# Minibinder mutations against a bacterial plasmid stabilization protein

The binder covered a largely hydrophobic patch of β-sheet on its target, a bacterial plasmid stabilization protein, along with the loops and helical segments around that patch. All structures and binding effects described here were predicted from modelled interfaces, and none was measured.

Target sequence: MEIFQTADFTKQLRKFPKDSLRLYMVQEKRFRENLRDPRLHMKKLQGLDGVYSFRVTRLYRVLFYFQSSDAVVFFAIGHRKDVYR

Starting minibinder, 71 residues: MNFIDFSPEVQREINRLLRQVQRHAEAGDQRRARRAKRRLVRLLRENGAGWSAILARISLSMLKRLLAVLE

Co-folded model of the target and the binder:
């Protein structure tokens, strides 16, 4: 699975505290190896069809969509209260 | 990353609906914000598209508005 990151996503990621960034890197690796890993807690967003989330911390999610069967685009990091359907 | 190219008319309507969602959400008018969001979904679908067609082009602020307006 190829992962692309938008400029806005990268900007948001740089603002993460170091402990949260470490958790993101763990989850990114899991996603790359198997996007169906249950530790990702992946969800389909109800408010934006074709958009999915996976968990980074208790409070934050990465939002993504499929560009193709073999590629995804990470486009936002959102607080679960803003992401939740 | 390649985006779907909409006709100028369709692109203008997409932008108009996005502004309506933002205006109504900022005013606390959830009913009108949801209506604008539903119209946007319909317009995208009628043109063979989904949210991915516009997500890389919208601001984080606009994205948060769209997520806050849940059906």
């Amino acid at each position: 699975m190829e992962i692309f990151q938008t400029a806005d996503f990268t900007k948001q990621l740089r603002k993460f505290p170091k402990d949260s960034l470490r958790l993101y890197m763990v989850q990114e690796k899991r996603f790359r190896e198997n996007l169906r890993d249950p530790r990702l807690h992946m969800k389909k967003l109800q408010g934006l069809d074709g958009v999915y989330s996976f968990r980074v911390t208790r409070l934050y999610r990465v939002l993504f969509y499929f560009q193709s069967s073999d590629a995804v685009v990470f486009f936002a990091i959102g607080h679960r209260k803003d992401v939740y359907r | 990353m390649n985006f779907i190219d909409f006709s100028p008319e369709v692109q203008r309507e997409i932008n108009r609906l996005l502004r309506q969602v933002q205006r109504h959400a900022e005013a606390g008018d959830q009913r009108r914000a949801r209506r604008a969001k539903r119209r946007l979904v319909r317009l995208l679908r009628e043109n063979g598209a989904g949210w991915s067609a516009i997500l890389a082009r919208i601001s984080l602020s606009m994205l948060k508005r769209l997520l806050a307006v849940l059906e």

At the start, the binder's helix 3 set Trp51 against target Leu48 and Asp49, Ser52 against Tyr65, and Leu55 against Tyr65 and Phe75. From helix 4, Leu60, Leu63 and Leu67 met target Gln12, Phe75 and Leu48, respectively. Binder Lys37 hydrogen-bonded to the backbone of target Gly47, and binder Leu70 rested on target Arg85. Each design was made from the incumbent, the best sequence up to that point, and compared with it. Mutations always name binder residues.

## Ala68Leu

Ala68Leu, in helix 4, ranked worse than the starting sequence and was dropped. The alanine had made no steady contact with the target, and with leucine the binder could not be placed reliably. The position may have little room for bulk, but the contacts did not establish a cause.

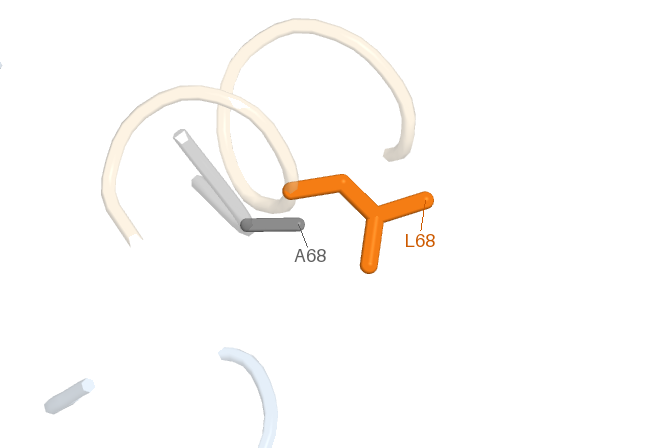
Ala68Leu with the old side chain in gray and the new one in orange; target residues, blue in the close-ups, are too distant to be drawn here. Only one of the repeated predictions is pictured each time, with dashes for its possible hydrogen bonds; the text goes by what most predictions agree on, which may be fewer bonds.

## Leu55Phe

The predicted effect of Leu55Phe was negative, so leucine stayed. From helix 3 it had packed against target Tyr65 and Phe75, whereas the phenylalanine design gave no trustworthy complex. Aromatic rings often pair well, but a larger, stiffer side chain may not have fitted beside these two.

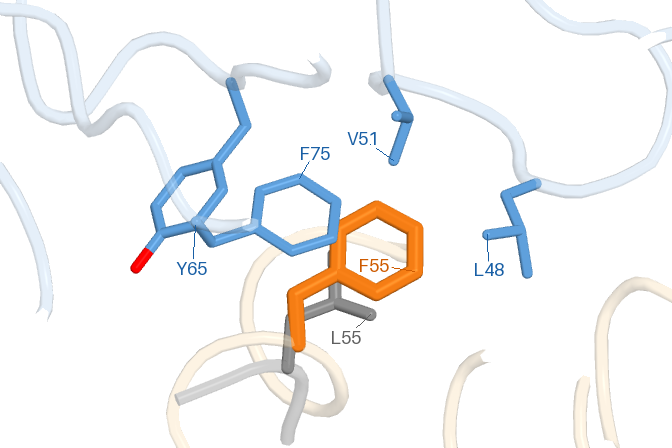
Leu55Phe laid onto the earlier design's pose, with target Leu48, Val51, Tyr65 and Phe75.

## Ala56Arg

Ala56Arg scored below the incumbent and was set aside. This helix 3 alanine had only grazed target Tyr65, and arginine left the binder's placement uncertain. A long, charged side chain was possibly hard to accommodate at the edge of the aromatic patch.

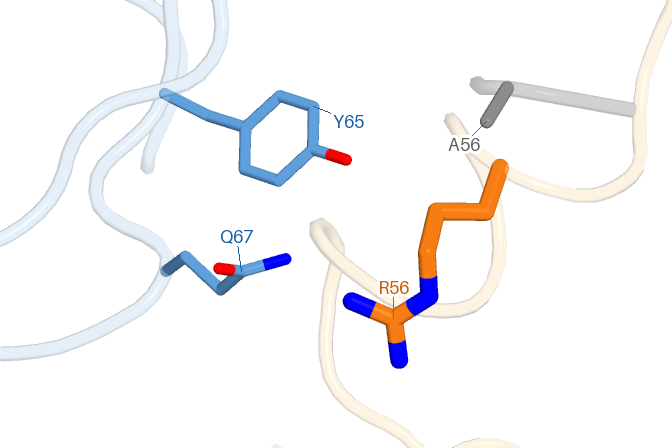
Ala56Arg beside target Tyr65 and Gln67.

## Leu70Arg

Leu70Arg, in the binder's C-terminal tail, ranked better and became the incumbent. Leucine had packed against target Arg85, which the arginine merely brushed. Elsewhere, binder Asn2 gained contact with target Gln67, while binder Leu60 lost target Gln12. A polar residue may suit this rim better than a hydrophobic one, though the local contacts did not explain the gain.

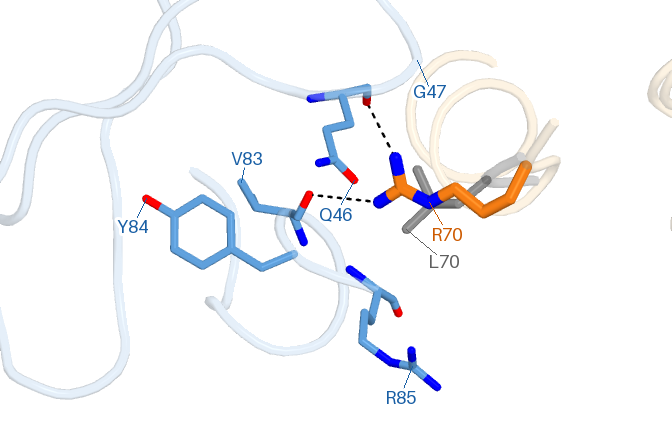
Leu70Arg with target Gln46, Gly47, Val83, Tyr84 and Arg85.

## Lys64Phe

With Lys64Phe in helix 4, the design scored above the incumbent and replaced it. Lysine had lain against target Asp82 and formed a salt bridge with it. Phenylalanine gave up the bridge but packed against both Asp82 and Gly78, and binder Leu60 now met target Gln12 and Ala76. Glycine leaves backbone exposed for a flat ring to cover, and that packing probably outweighed the lost charge pair.

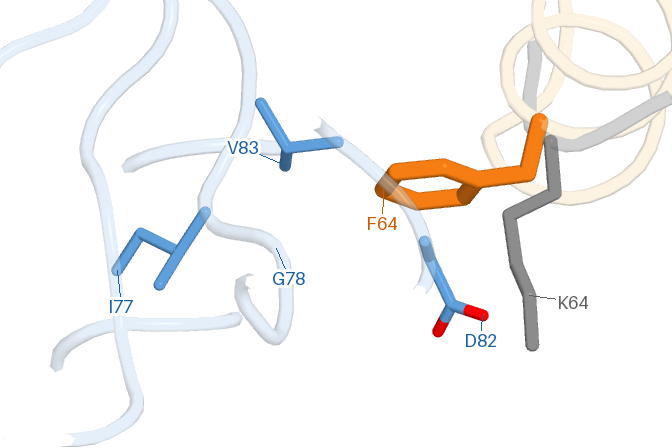
Lys64Phe with target Ile77, Gly78, Asp82 and Val83.

## Lys37Ser

Lys37Ser ranked far worse, and lysine was retained. It had reached from helix 2 to hydrogen-bond with the backbone of target Gly47, and with serine no dependable binding arrangement emerged. Serine can also donate a hydrogen bond, but it was probably too short to span the gap.

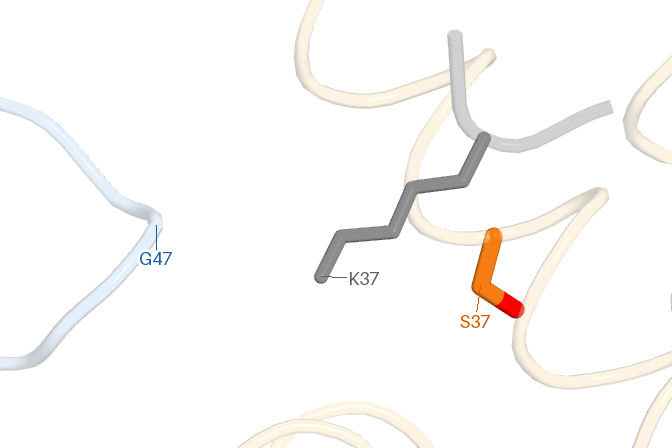
Lys37Ser near target Gly47.

## Leu67Ile

Leu67Ile had a positive predicted effect and was carried forward. At this helix 4 position leucine had packed only against target Leu48, while isoleucine also reached Leu45 and Val83. The two side chains are the same size, so the gain likely came from shape, with a branch nearer the backbone fitting this hydrophobic cluster more closely.

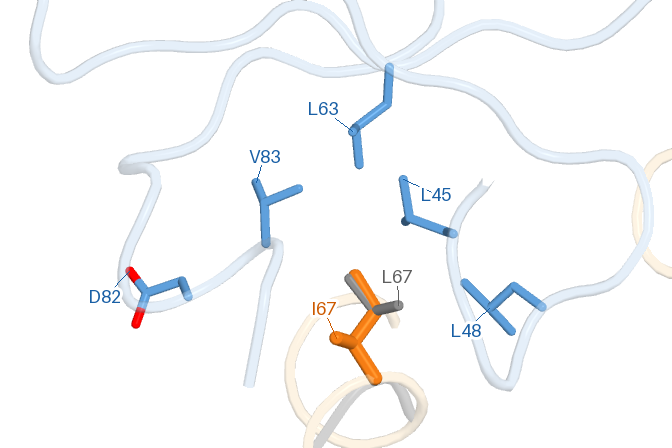
Leu67Ile among target Leu45, Leu48, Leu63, Asp82 and Val83.

## Arg70Ala

Arg70Ala scored far below the incumbent and was rejected. By this stage the tail arginine was hydrogen-bonding to target Gln46 and to the backbone of target Arg85, as well as packing against Arg85. The alanine design had no reliable placement, plausibly because a methyl group offers neither the reach nor the donors for those bonds.

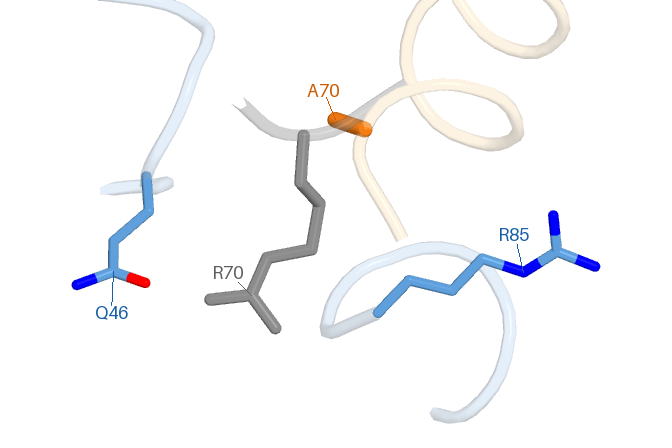
Arg70Ala superimposed on the earlier design's pose, with target Gln46 and Arg85.

## Arg70Glu

For Arg70Glu the predicted effect was strongly negative, and arginine remained. No convincing complex replaced the one in which it had bonded to target Gln46 and Arg85. An acid might seem a natural partner for Arg85, but the bond had been to that residue's backbone, and a carboxylate cannot stand in for arginine as a donor. That difference may have mattered more than pairing side-chain charges.

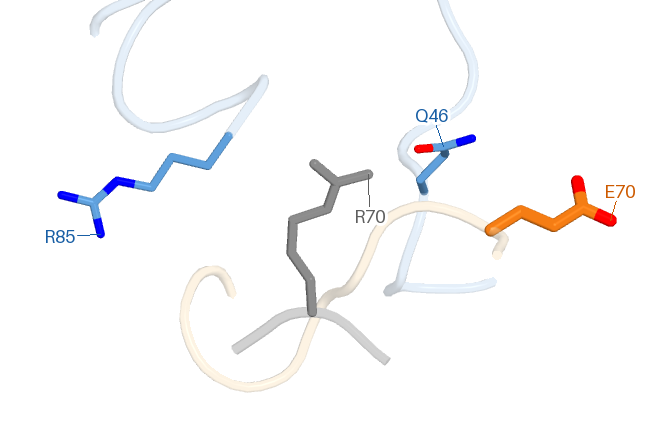
Arg70Glu laid onto the earlier design's pose, beside target Gln46 and Arg85.

## Val41Arg + Ser52Pro

Together, Val41Arg + Ser52Pro ranked better, and both entered the incumbent. Position 41, in helix 2, had no steady target contact as either residue. Proline kept the serine's packing against target Tyr65, while binder Leu55 lost its contact with that ring. Proline can stiffen the first turn of a helix, here helix 3, and arginine generally suits a helix surface. Neither mutation was tested alone, so the gain could not be assigned to either.

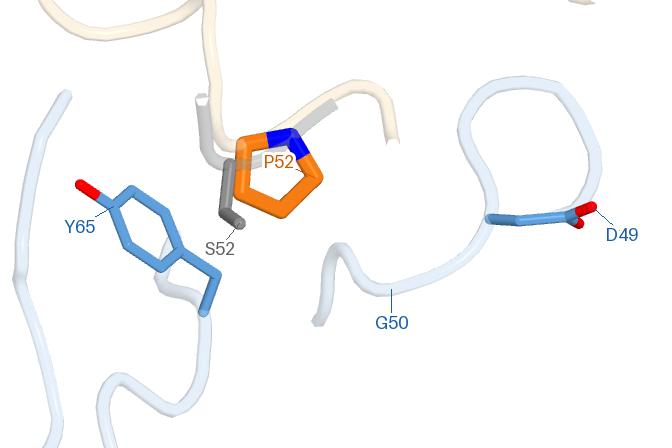
Ser52Pro with target Asp49, Gly50 and Tyr65.

## Glu71Asn

Glu71Asn ranked about level with the incumbent and was not adopted. The terminal glutamate had hardly touched target Gly47, whereas asparagine packed against it and hydrogen-bonded to the backbone of target Gln46. Binder Arg41 gained a salt bridge to target Asp49, but binder Arg70 lost its bond to the backbone of target Arg85. These changes may have cancelled out.

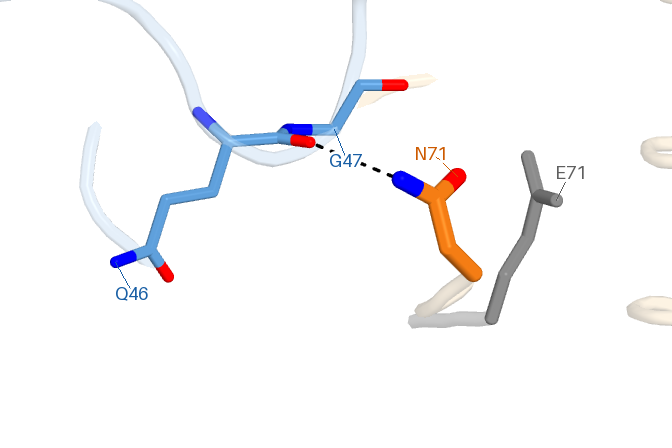
Glu71Asn next to target Gln46 and Gly47.

## Leu63Tyr + Arg70Ala

The pair Leu63Tyr + Arg70Ala scored far below the incumbent, and neither mutation was kept. In helix 4, tyrosine preserved the leucine's contact with target Phe75 and added target Leu48 and the target's own Leu63. Alanine at binder position 70 lost both the packing and the backbone bond to target Arg85. Binder Leu55 regained target Tyr65, while binder Ile67 lost target Leu45. Arg70Ala had been very damaging alone and could account for the drop, which left the tyrosine's own effect unknown.

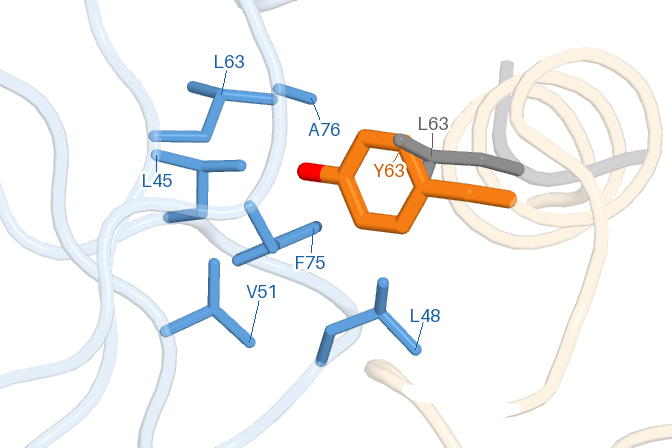
Leu63Tyr among target Leu45, Leu48, Val51, Leu63, Phe75 and Ala76.

## Met1Trp

The predicted effect of Met1Trp was roughly neutral, so methionine stayed. It had only skimmed target Gln67. Tryptophan lay against target Phe4, Gln5, Thr6 and Val73, and its backbone hydrogen-bonded to Gln67. The added contacts brought no clear benefit, perhaps because pinning down a flexible terminus has a cost of its own.

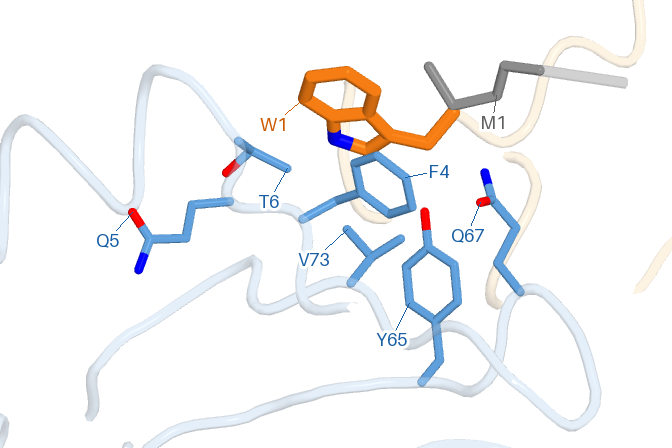
Met1Trp with the old binder laid onto the new pose, showing target Phe4, Gln5, Thr6, Tyr65, Gln67 and Val73.

## Leu66Thr

Leu66Thr ranked far worse and was discarded. Both residues made only glancing contact with target Leu48, although the neighbouring binder Ile67 lost target Leu45. So small a change in contacts did not readily explain the large drop. Threonine is more polar than leucine and less favorable in helices, so it may have unsettled helix 4 or its packing within the binder.

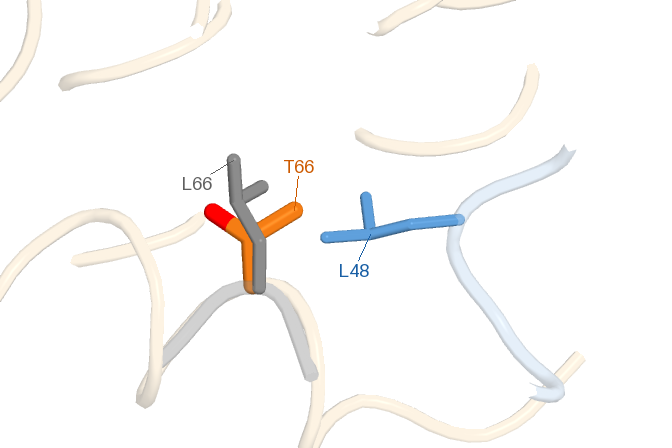
Leu66Thr near target Leu48.

## Leu63Val

Leu63Val scored above the incumbent and took its place. Valine kept the leucine's contact with target Phe75, and the gains appeared around it: binder Leu55 met target Tyr65, binder Leu60 reached target Asp8, and binder Phe64 packed against target Leu63. The shorter side chain probably let helix 4 and its neighbours settle more closely onto the sheet.

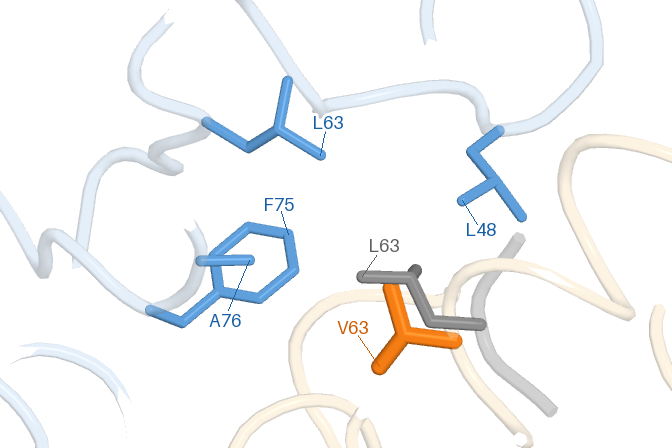
Leu63Val with target Leu48, Leu63, Phe75 and Ala76.

## Phe64Glu

A strongly negative predicted effect followed Phe64Glu, and phenylalanine was retained. Its ring had covered target Leu63, Ala76, Gly78 and Asp82, while glutamate held no steady contact. A new hydrogen bond from the backbone of binder Leu60 to target Asp8 did not compensate. The acid was presumably a poor match for a mostly nonpolar spot bordered by the negative Asp82.

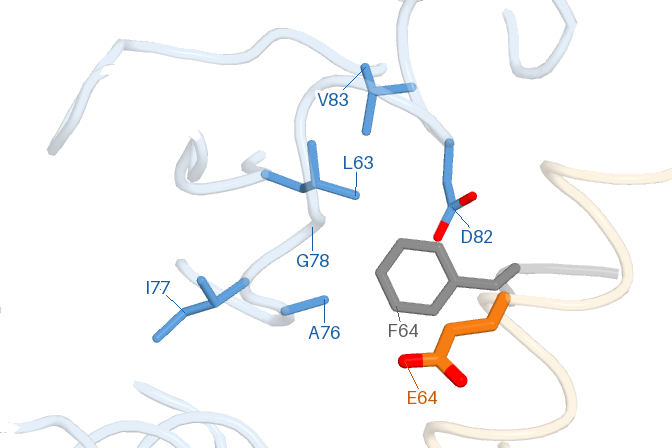
Phe64Glu with target Leu63, Ala76, Ile77, Gly78, Asp82 and Val83.

## Ala68Gly

Ala68Gly ranked far worse, leaving the incumbent unchanged. The alanine's backbone was by now hydrogen-bonded to target Arg85, which glycine scarcely touched. The binder shifted on the target, with Phe64 losing target Ala76 and Arg70 no longer packing against target Arg85. Glycine may have frayed the end of helix 4. Taken with the leucine result, this suggested a need for a small residue that still supports a helix.

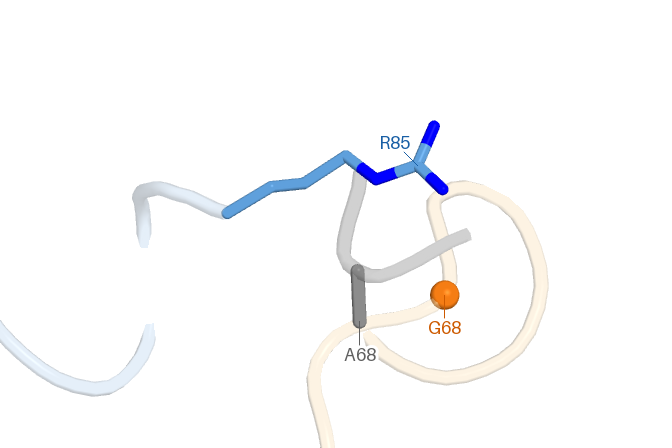
Ala68Gly beside target Arg85.

## Lys37Asp

Lys37Asp scored far below the incumbent and was not kept. Where lysine had bonded to the backbone of target Gly47, aspartate left the binder without a credible docked position. Like serine it is short, and it also cannot donate to a backbone carbonyl. Both results pointed to a need for a long hydrogen-bond donor, possibly a positively charged one.

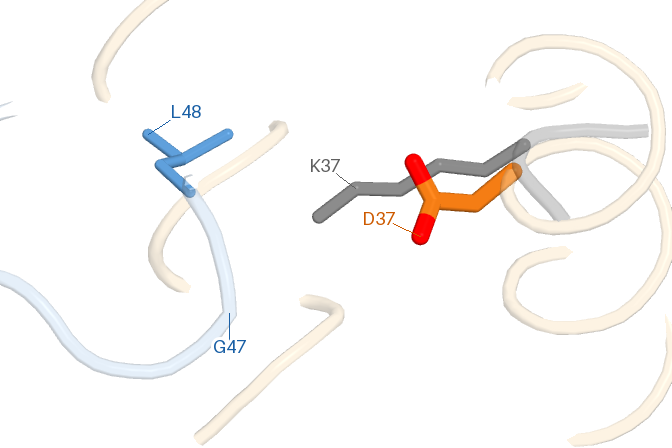
Lys37Asp near target Gly47 and Leu48.

## Val41Arg + Ser52Pro + Leu63Val + Lys64Phe + Leu67Ile + Leu70Arg

The best design overall carried these six mutations. It ranked far better than the start, and its interface was predicted with confidence.

Final sequence: MNFIDFSPEVQREINRLLRQVQRHAEAGDQRRARRAKRRLRRLLRENGAGWPAILARISLSMVFRLIAVRE

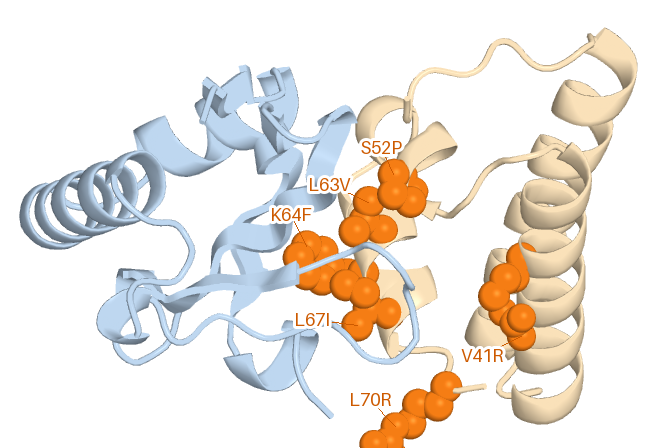
The whole final complex, with the target in pale blue, the binder in pale orange and the side chains that differ from the start as orange spheres.

## What the predictions favored

The predictions favored a closely fitted hydrophobic face on binder helix 4. Phenylalanine at 64 covered target Leu63, Ala76, Gly78 and Asp82, compact valine at 63 sat on target Phe75, and isoleucine at 67 met target Leu45 and Leu48. Binder Leu60 extended this face to target Asp8, Gln12 and Ala76. On helix 3, Trp51 covered target Leu48 and Asp49, while Leu55 lay against target Tyr65 and Phe75. Binder Pro52 also met Tyr65, but was assessed only together with Arg41.

At the rim, the preference was for long, positive hydrogen-bond donors that reached the target's backbone: binder Lys37 to Gly47 and binder Arg70 to Arg85, the latter despite the nearby like charge. Alanine was preferred at binder positions 56 and 68 and leucine at 66, even though their side chains had little contact with the target.

The predictions argued against short or acidic residues at binder positions 37 and 70, charge at 64, added bulk at 55, 56 and 68, and helix-weakening residues at 66 and 68. Extra contacts from the binder's first or last residue gave no clear gain in predicted binding.